# Interface variants of a minibinder against a divalent cation tolerance protein

The starting design is a 92-residue minibinder that rests its second and third helices against a largely helical surface of the target, a divalent cation tolerance protein. All structures and binding effects described here are computed, not measured.

Target sequence: MADPTAQNDPPDPTGRQSGFLTVMTTTDSETKARKLARGAIEGRLAACAQISAPVTSVFRWDDAVEASQEWQVLFKTAEARYEELAAYLLDAHDYDTPEIIATPITRGGAGYLSWVAEETS

Starting design: SLELFYRLVEGFSPRKAREFYQRHKWSIDRYYELEEEIEEVEGELREAEARAAAGSEEGKKEAKRLRRELANKRLKRRNYKRLFEEAAARAQ

Predicted structure:
């Protein structure tokens, strides 16, 4: 039974938590992005992974501002899976210090979030 | 050897232990894979260090590479061990 009121709740001023996260990492090739995504899904560490079109990353490195092409991978997962997903990404990623950032999903469609819970159980 | 796993689930019923393993299969399996990999690298390092001690420059270079590899694998193993120890504690 879906809670028909969950999708209409106003945002909690203090940042309501649904128990679900988006987790993002970046890599320097689509092939690597696909491998990261596939492994996470196969291990049930995330329900879904979306791979971006190429992005331009701009950053300071060795006192110079550089730009490079990267691919973002956005995962949807349960909060309880975060530590295992992060460990997987650190293990599988070829950067020494990969970008791994989680953002709470404060609200989402009940059916979609139920599916995320099922796929990560 | 599965000594750590059995120690952590010692108080679980068989069903609970199976469910715990299945839920955390990836990290538990990876921990034991790293155990095997570390033993293999340790053996290779001992051989490279023996060659280095006998004066081999190739042995010295290989030993340096293997020490770095070993340190990285030990760090990963420690992280996976922490993760499933924490998961087991919560499941108690």
């Amino acid at each position: 039974m879906a809670d028909p009121t969950a999708q209409n709740d106003p945002p909690d001023p203090t940042g309501r938590q649904s128990g679900f996260l988006t987790v993002m990492t970046t890599t320097d090739s689509e092939t690597k992005a696909r491998k990261l995504a596939r492994g996470a899904i196969e291990g049930r560490l995330a329900a879904c992974a979306q791979i971006s079109a190429p992005v331009t990353s701009v950053f300071r490195w060795d006192d110079a501002v550089e730009a490079s092409q990267e691919w973002q991978v956005l995962f949807k997962t349960a909060e309880a899976r975060y530590e295992e997903l992060a460990a997987y990404l650190l293990d599988a990623h070829d950067y020494d210090t990969p970008e791994i950032i989680a953002t709470p999903i404060t609200r989402g469609g009940a059916g979609y979030l139920s599916w995320v819970a099922e796929e990560t159980s | 050897s599965l000594e750590l796993f059995y120690r952590l689930v010692e108080g679980f019923s068989p069903r609970k232990a199976r469910e715990f393993y299945q839920r955390h299969k990836w990290s538990i399996d990876r921990y034991y894979e790293l155990e095997e990999e570390i033993e293999e690298v340790e053996g290779e390092l001992r051989e490279a260090e023996a060659r280095a001690a006998a004066g081999s420059e190739e042995g010295k270079k290989e030993a340096k590479r293997l020490r770095r590899e070993l340190a990285n694998k030990r760090l990963k193993r420690r992280n996976y061990k922490r993760l499933f120890e924490e998961a087991a504690a919560r499941a108690q």

On binder helix 2, R23 makes a backbone hydrogen bond to target R81, H24 and S27 hydrogen-bond to target E84, W26 lies against target A87 and Y88, and R30 forms a salt bridge with target D91. On helix 3, K76 also pairs with D91, Y80 contacts and hydrogen-bonds to both A87 and D91, and L83 touches target E83. Each trial alters the parent sequence, meaning the best design so far, and is compared with it.

Trial 1. L83->A is far superior by the score. The binder's leucine touches only target E83, whereas alanine sits against both E83 and E84. Elsewhere, binder W26 gains contact with target G43, S27 packs against target E84, and K76 adds a hydrogen bond to the backbone of target D91. The smaller side chain probably lets both helices settle closer. This variant becomes the parent sequence.

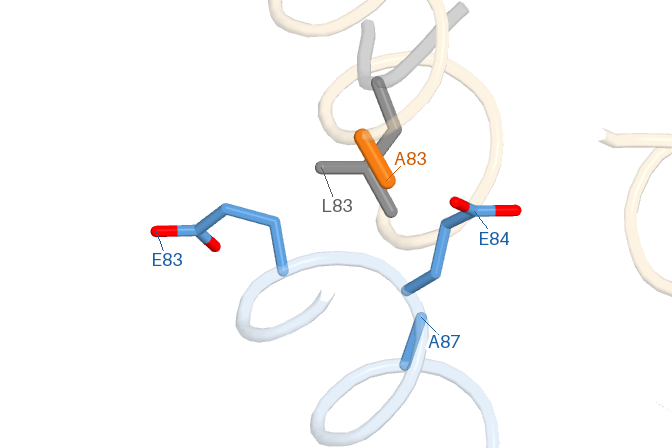
L83->A beside target E83, E84 and A87, with the old side chain in gray, the new one in orange and target residues in blue. Only one of the repeated predictions is pictured each time, with dashes for its possible hydrogen bonds; the text goes by what most predictions agree on, which may be fewer bonds.

Trial 2. K76->E with N79->V greatly reduces predicted binding. In the parent sequence, binder K76 forms a salt bridge with target D91 and N79 rests on target A87; the variant cannot be placed reliably. Repulsion between glutamate and D91 is plausible, but the two changes are not separated.

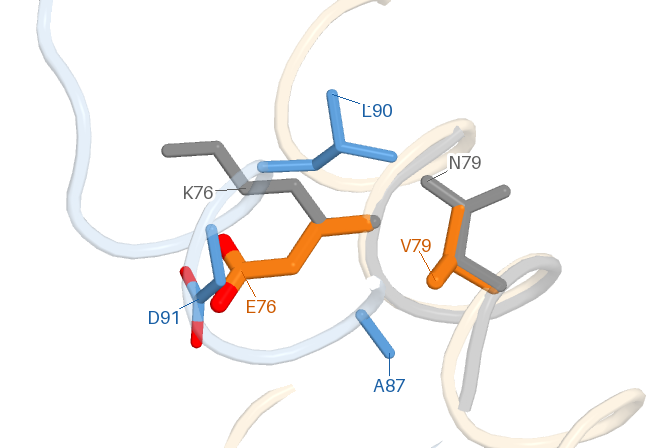
K76->E and N79->V, overlaid on the parent pose, near target A87, L90 and D91.

Trial 3. R30->Q is expected to hurt severely. The binder's arginine forms a salt bridge with target D91, while glutamine keeps no consistent contact. A shorter, neutral side chain apparently cannot replace that charge pair.

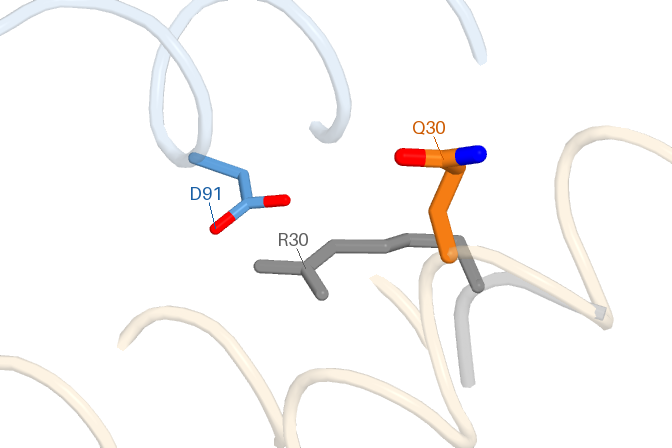
R30->Q near target D91.

Trial 4. The pair H24->Y and Y80->W is far inferior by the score. Binder H24 and Y80 hydrogen-bond to target E84 and D91, respectively, and Y80 also lies against target A87 and Y88. The variant has no dependable placement. Larger rings may fit these polar contacts poorly, though either change could be responsible.

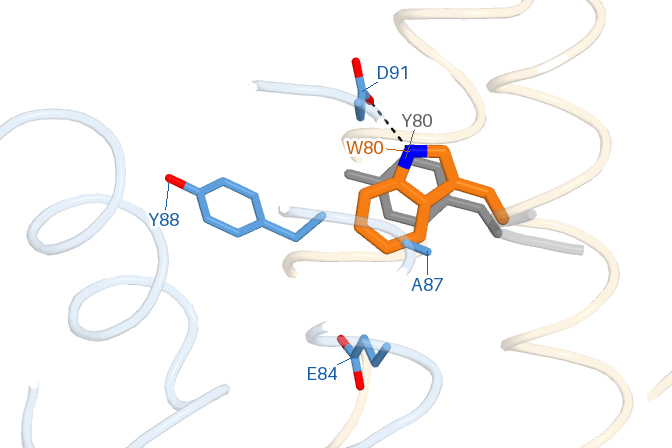
Y80->W with target E84, A87, Y88 and D91.

Trial 5. With W26->L and S27->R, predicted binding is sharply reduced. In the parent sequence, binder W26 covers target G43, L45 and Y88, and S27 hydrogen-bonds to target E84. How the variant sits is uncertain, so lost packing and crowding by arginine are both only possible causes.

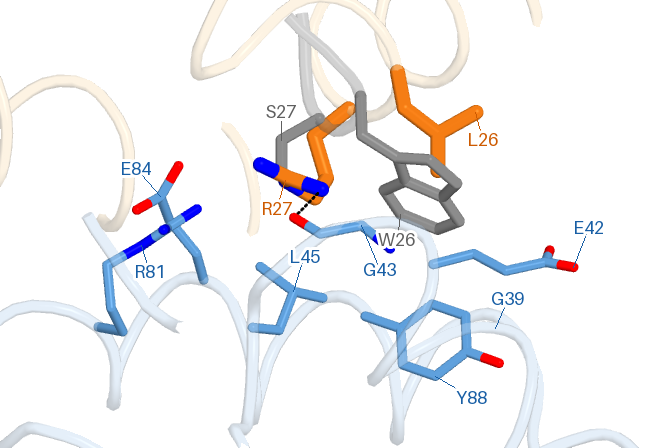
W26->L and S27->R amid target residues including G43, L45, E84 and Y88.

Trial 6. R23->S leaves predicted binding essentially unchanged. The binder keeps its backbone hydrogen bond to target R81 and trades contact with target S121 for another hydrogen bond to R81. The backbone interaction needs no particular side chain, which may explain the tolerance. The change is not carried forward.

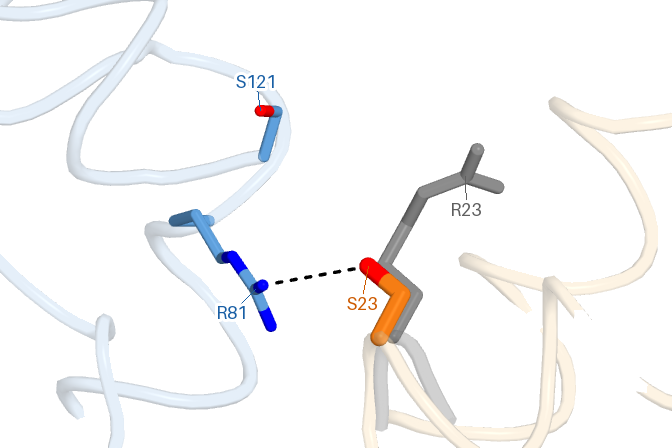
R23->S beside target R81 and S121.

Trial 7. Combining N79->A with A83->R is expected to hurt greatly. In the parent sequence, binder N79 touches target A87 and A83 fits against target E83 and E84; the variant finds no reliable binding mode. Arginine may be too bulky despite the nearby acids, although this trial alone cannot assign the loss.

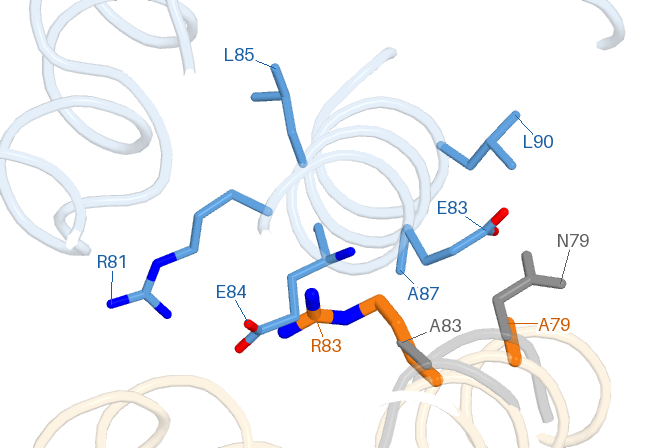
N79->A and A83->R, overlaid on the parent pose, near target residues including E83, E84 and A87.

Trial 8. K76->R together with Y80->R is far inferior by the score. Both original binder residues hydrogen-bond to target D91, and the variant's position is unresolved. Positive charge near this aspartate thus seems insufficient without suitable side-chain shapes.

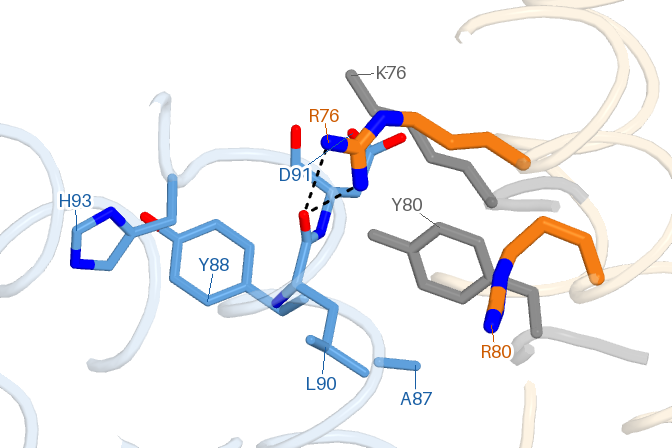
K76->R and Y80->R with target A87, Y88, L90, D91 and H93.

Trial 9. Y80->R with F84->R strongly reduces predicted binding. Binder Y80 lies across target A87, Y88 and D91, whereas F84 only grazes target E84. No trustworthy complex emerges. Every variant replacing Y80 fares badly, which suggests that the tyrosine matters, but each also carries a second change.

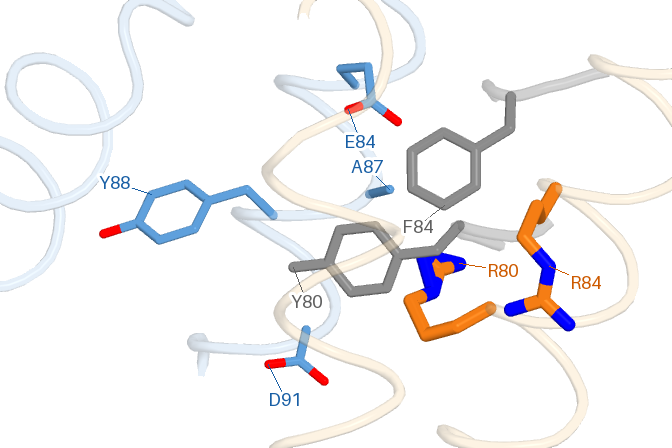
Y80->R and F84->R with target E84, A87, Y88 and D91.

Trial 10. N79->M is inferior by the score. Methionine keeps the binder's contact with target A87 and also reaches target L90. The contacts do not explain the loss, and the added packing brings no net predicted benefit.

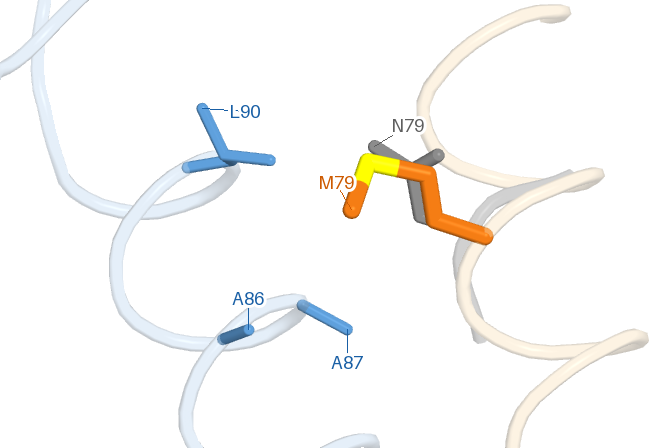
N79->M near target A86, A87 and L90.

Trial 11. S27->A is expected to hurt. Alanine still touches target E84 but cannot make the serine's hydrogen bond to it. The missing hydroxyl is the likely cause.

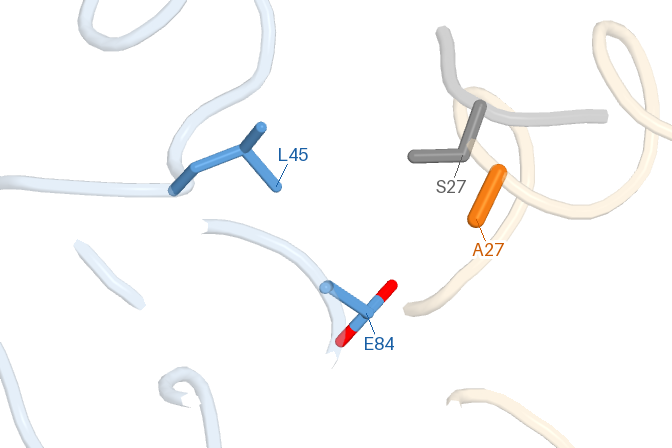
S27->A beside target L45 and E84.

Trial 12. With N79->D, predicted binding is reduced. Both side chains rest on target A87, so the contacts offer no explanation. Since their shapes are similar, the cost may come from bringing a negative charge to an acidic target surface.

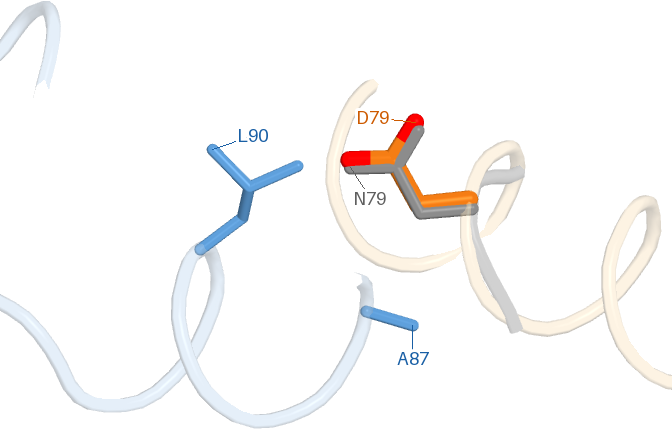
N79->D near target A87 and L90.

Trial 13. N79->A is about equal to the parent sequence by the score and is not kept. Alanine preserves the contact with target A87, so the binder's amide appears dispensable. This points to A83->R as the main source of the loss in trial 7.

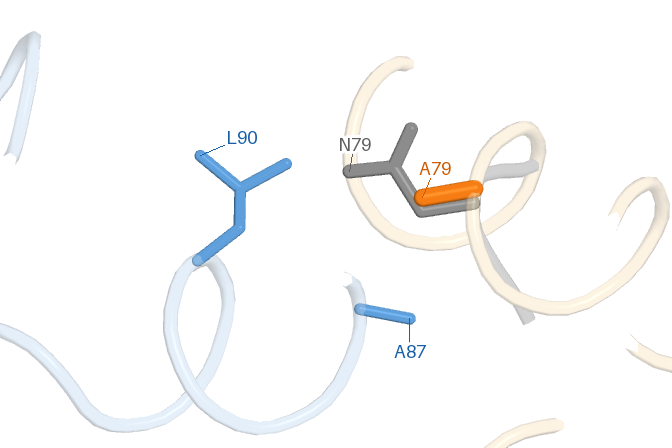
N79->A near target A87 and L90.

Trial 14. E86->I improves predicted binding. The binder's glutamate sits close to the like-charged target E83, whereas isoleucine packs against that residue. Binder R90 exchanges its contact with target A80 for a salt bridge to E83, and W26 gains target E42 while losing Y88. Relief of repulsion, along with the new charge pair, probably accounts for the gain. The change enters the parent sequence.

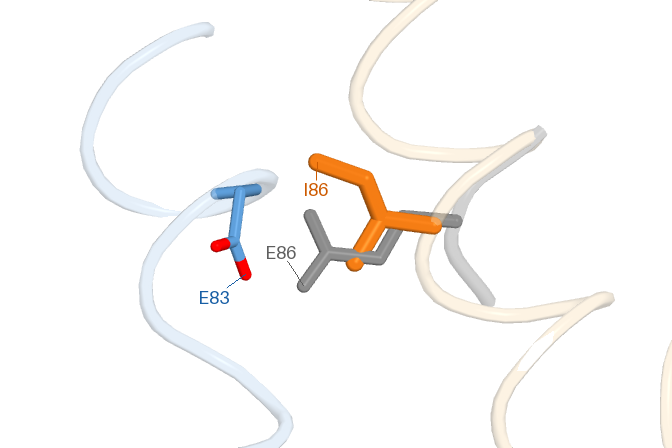
E86->I beside target E83.

Trial 15. W26->M with F84->L is expected to help. Binder W26 now touches target E42 and G43, while methionine lies against G43, L45 and Y88. Binder position 84 remains at the fringe of target E84 with either residue. In addition, binder R30 packs against target D91 and R90 regains target A80. Flexible methionine may suit the nonpolar patch better, but neither change is tested alone. Both are carried forward.

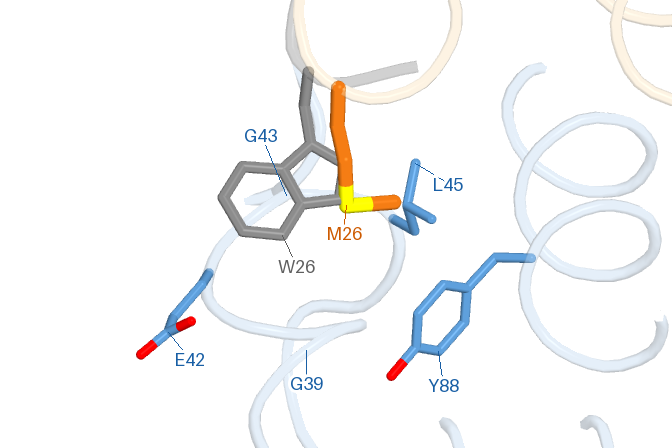
W26->M with target G39, E42, G43, L45 and Y88.

Trial 16. After R78->Q and I86->V, predicted binding is about the same. Binder position 78 makes no lasting target contact with either residue, and valine touches target E83 as isoleucine does, although binder R30 loses its packing against target D91. Either branched, uncharged residue seems adequate at position 86. The parent sequence is retained.

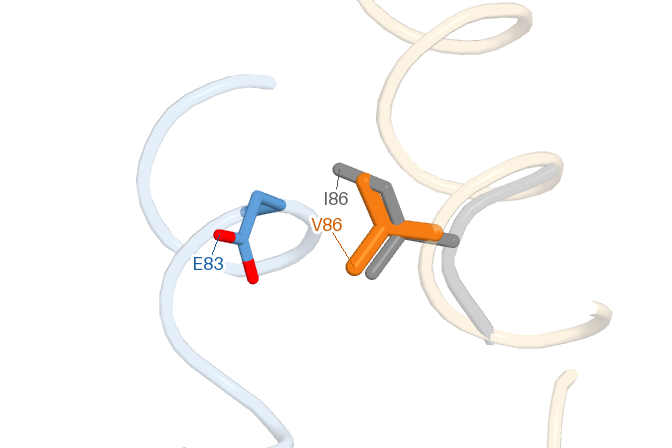
I86->V beside target E83.

Trial 17. S27->N is inferior by the score. Asparagine still hydrogen-bonds to target E84 and adds a bond to its backbone, but loses the serine's packing there. Together with trial 11, this suggests that binder position 27 needs both a hydrogen bond and a compact fit.

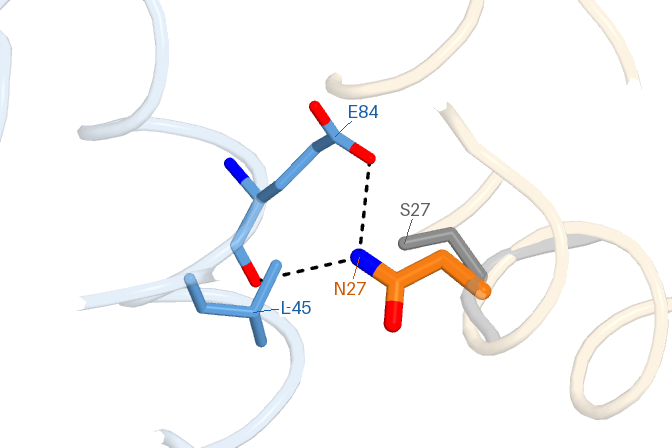
S27->N beside target L45 and E84.

The best design overall is that of trial 15, which carries W26->M, L83->A, F84->L and E86->I. It is far superior to the starting design by the score, and its interface is predicted with confidence.

Final design: SLELFYRLVEGFSPRKAREFYQRHKMSIDRYYELEEEIEEVEGELREAEARAAAGSEEGKKEAKRLRRELANKRLKRRNYKRALEIAAARAQ

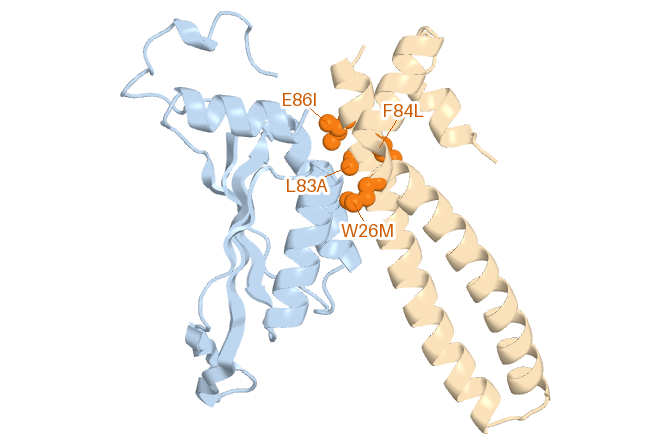
The final complex, with the target in pale blue, the binder in pale orange and side chains that differ from the start as orange spheres.

The predictions favor a binder that complements the target's acidic E83, E84 and D91 while fitting closely against their helix. Target D91 is held by binder R30, K76 and Y80. The case for arginine at position 30 rests on a single change, while that for the lysine and tyrosine comes from paired changes. Target E84 is best served by a small hydrogen-bonding serine at binder position 27, accompanied by H24. Near target E83, the favored binder residues are a small alanine at 83 and an uncharged, branched isoleucine or valine at 86. Methionine at binder position 26, tested alongside leucine at 84, covers the target's G43, L45 and Y88 patch.

Binder position 23 tolerates serine, and position 79 accepts asparagine or alanine but does less well with methionine or aspartate. The predictions disfavor bulk at binder position 83, acidic side chains facing the target's acids, and changes that disturb the salt bridges and hydrogen bonds around target E84 and D91.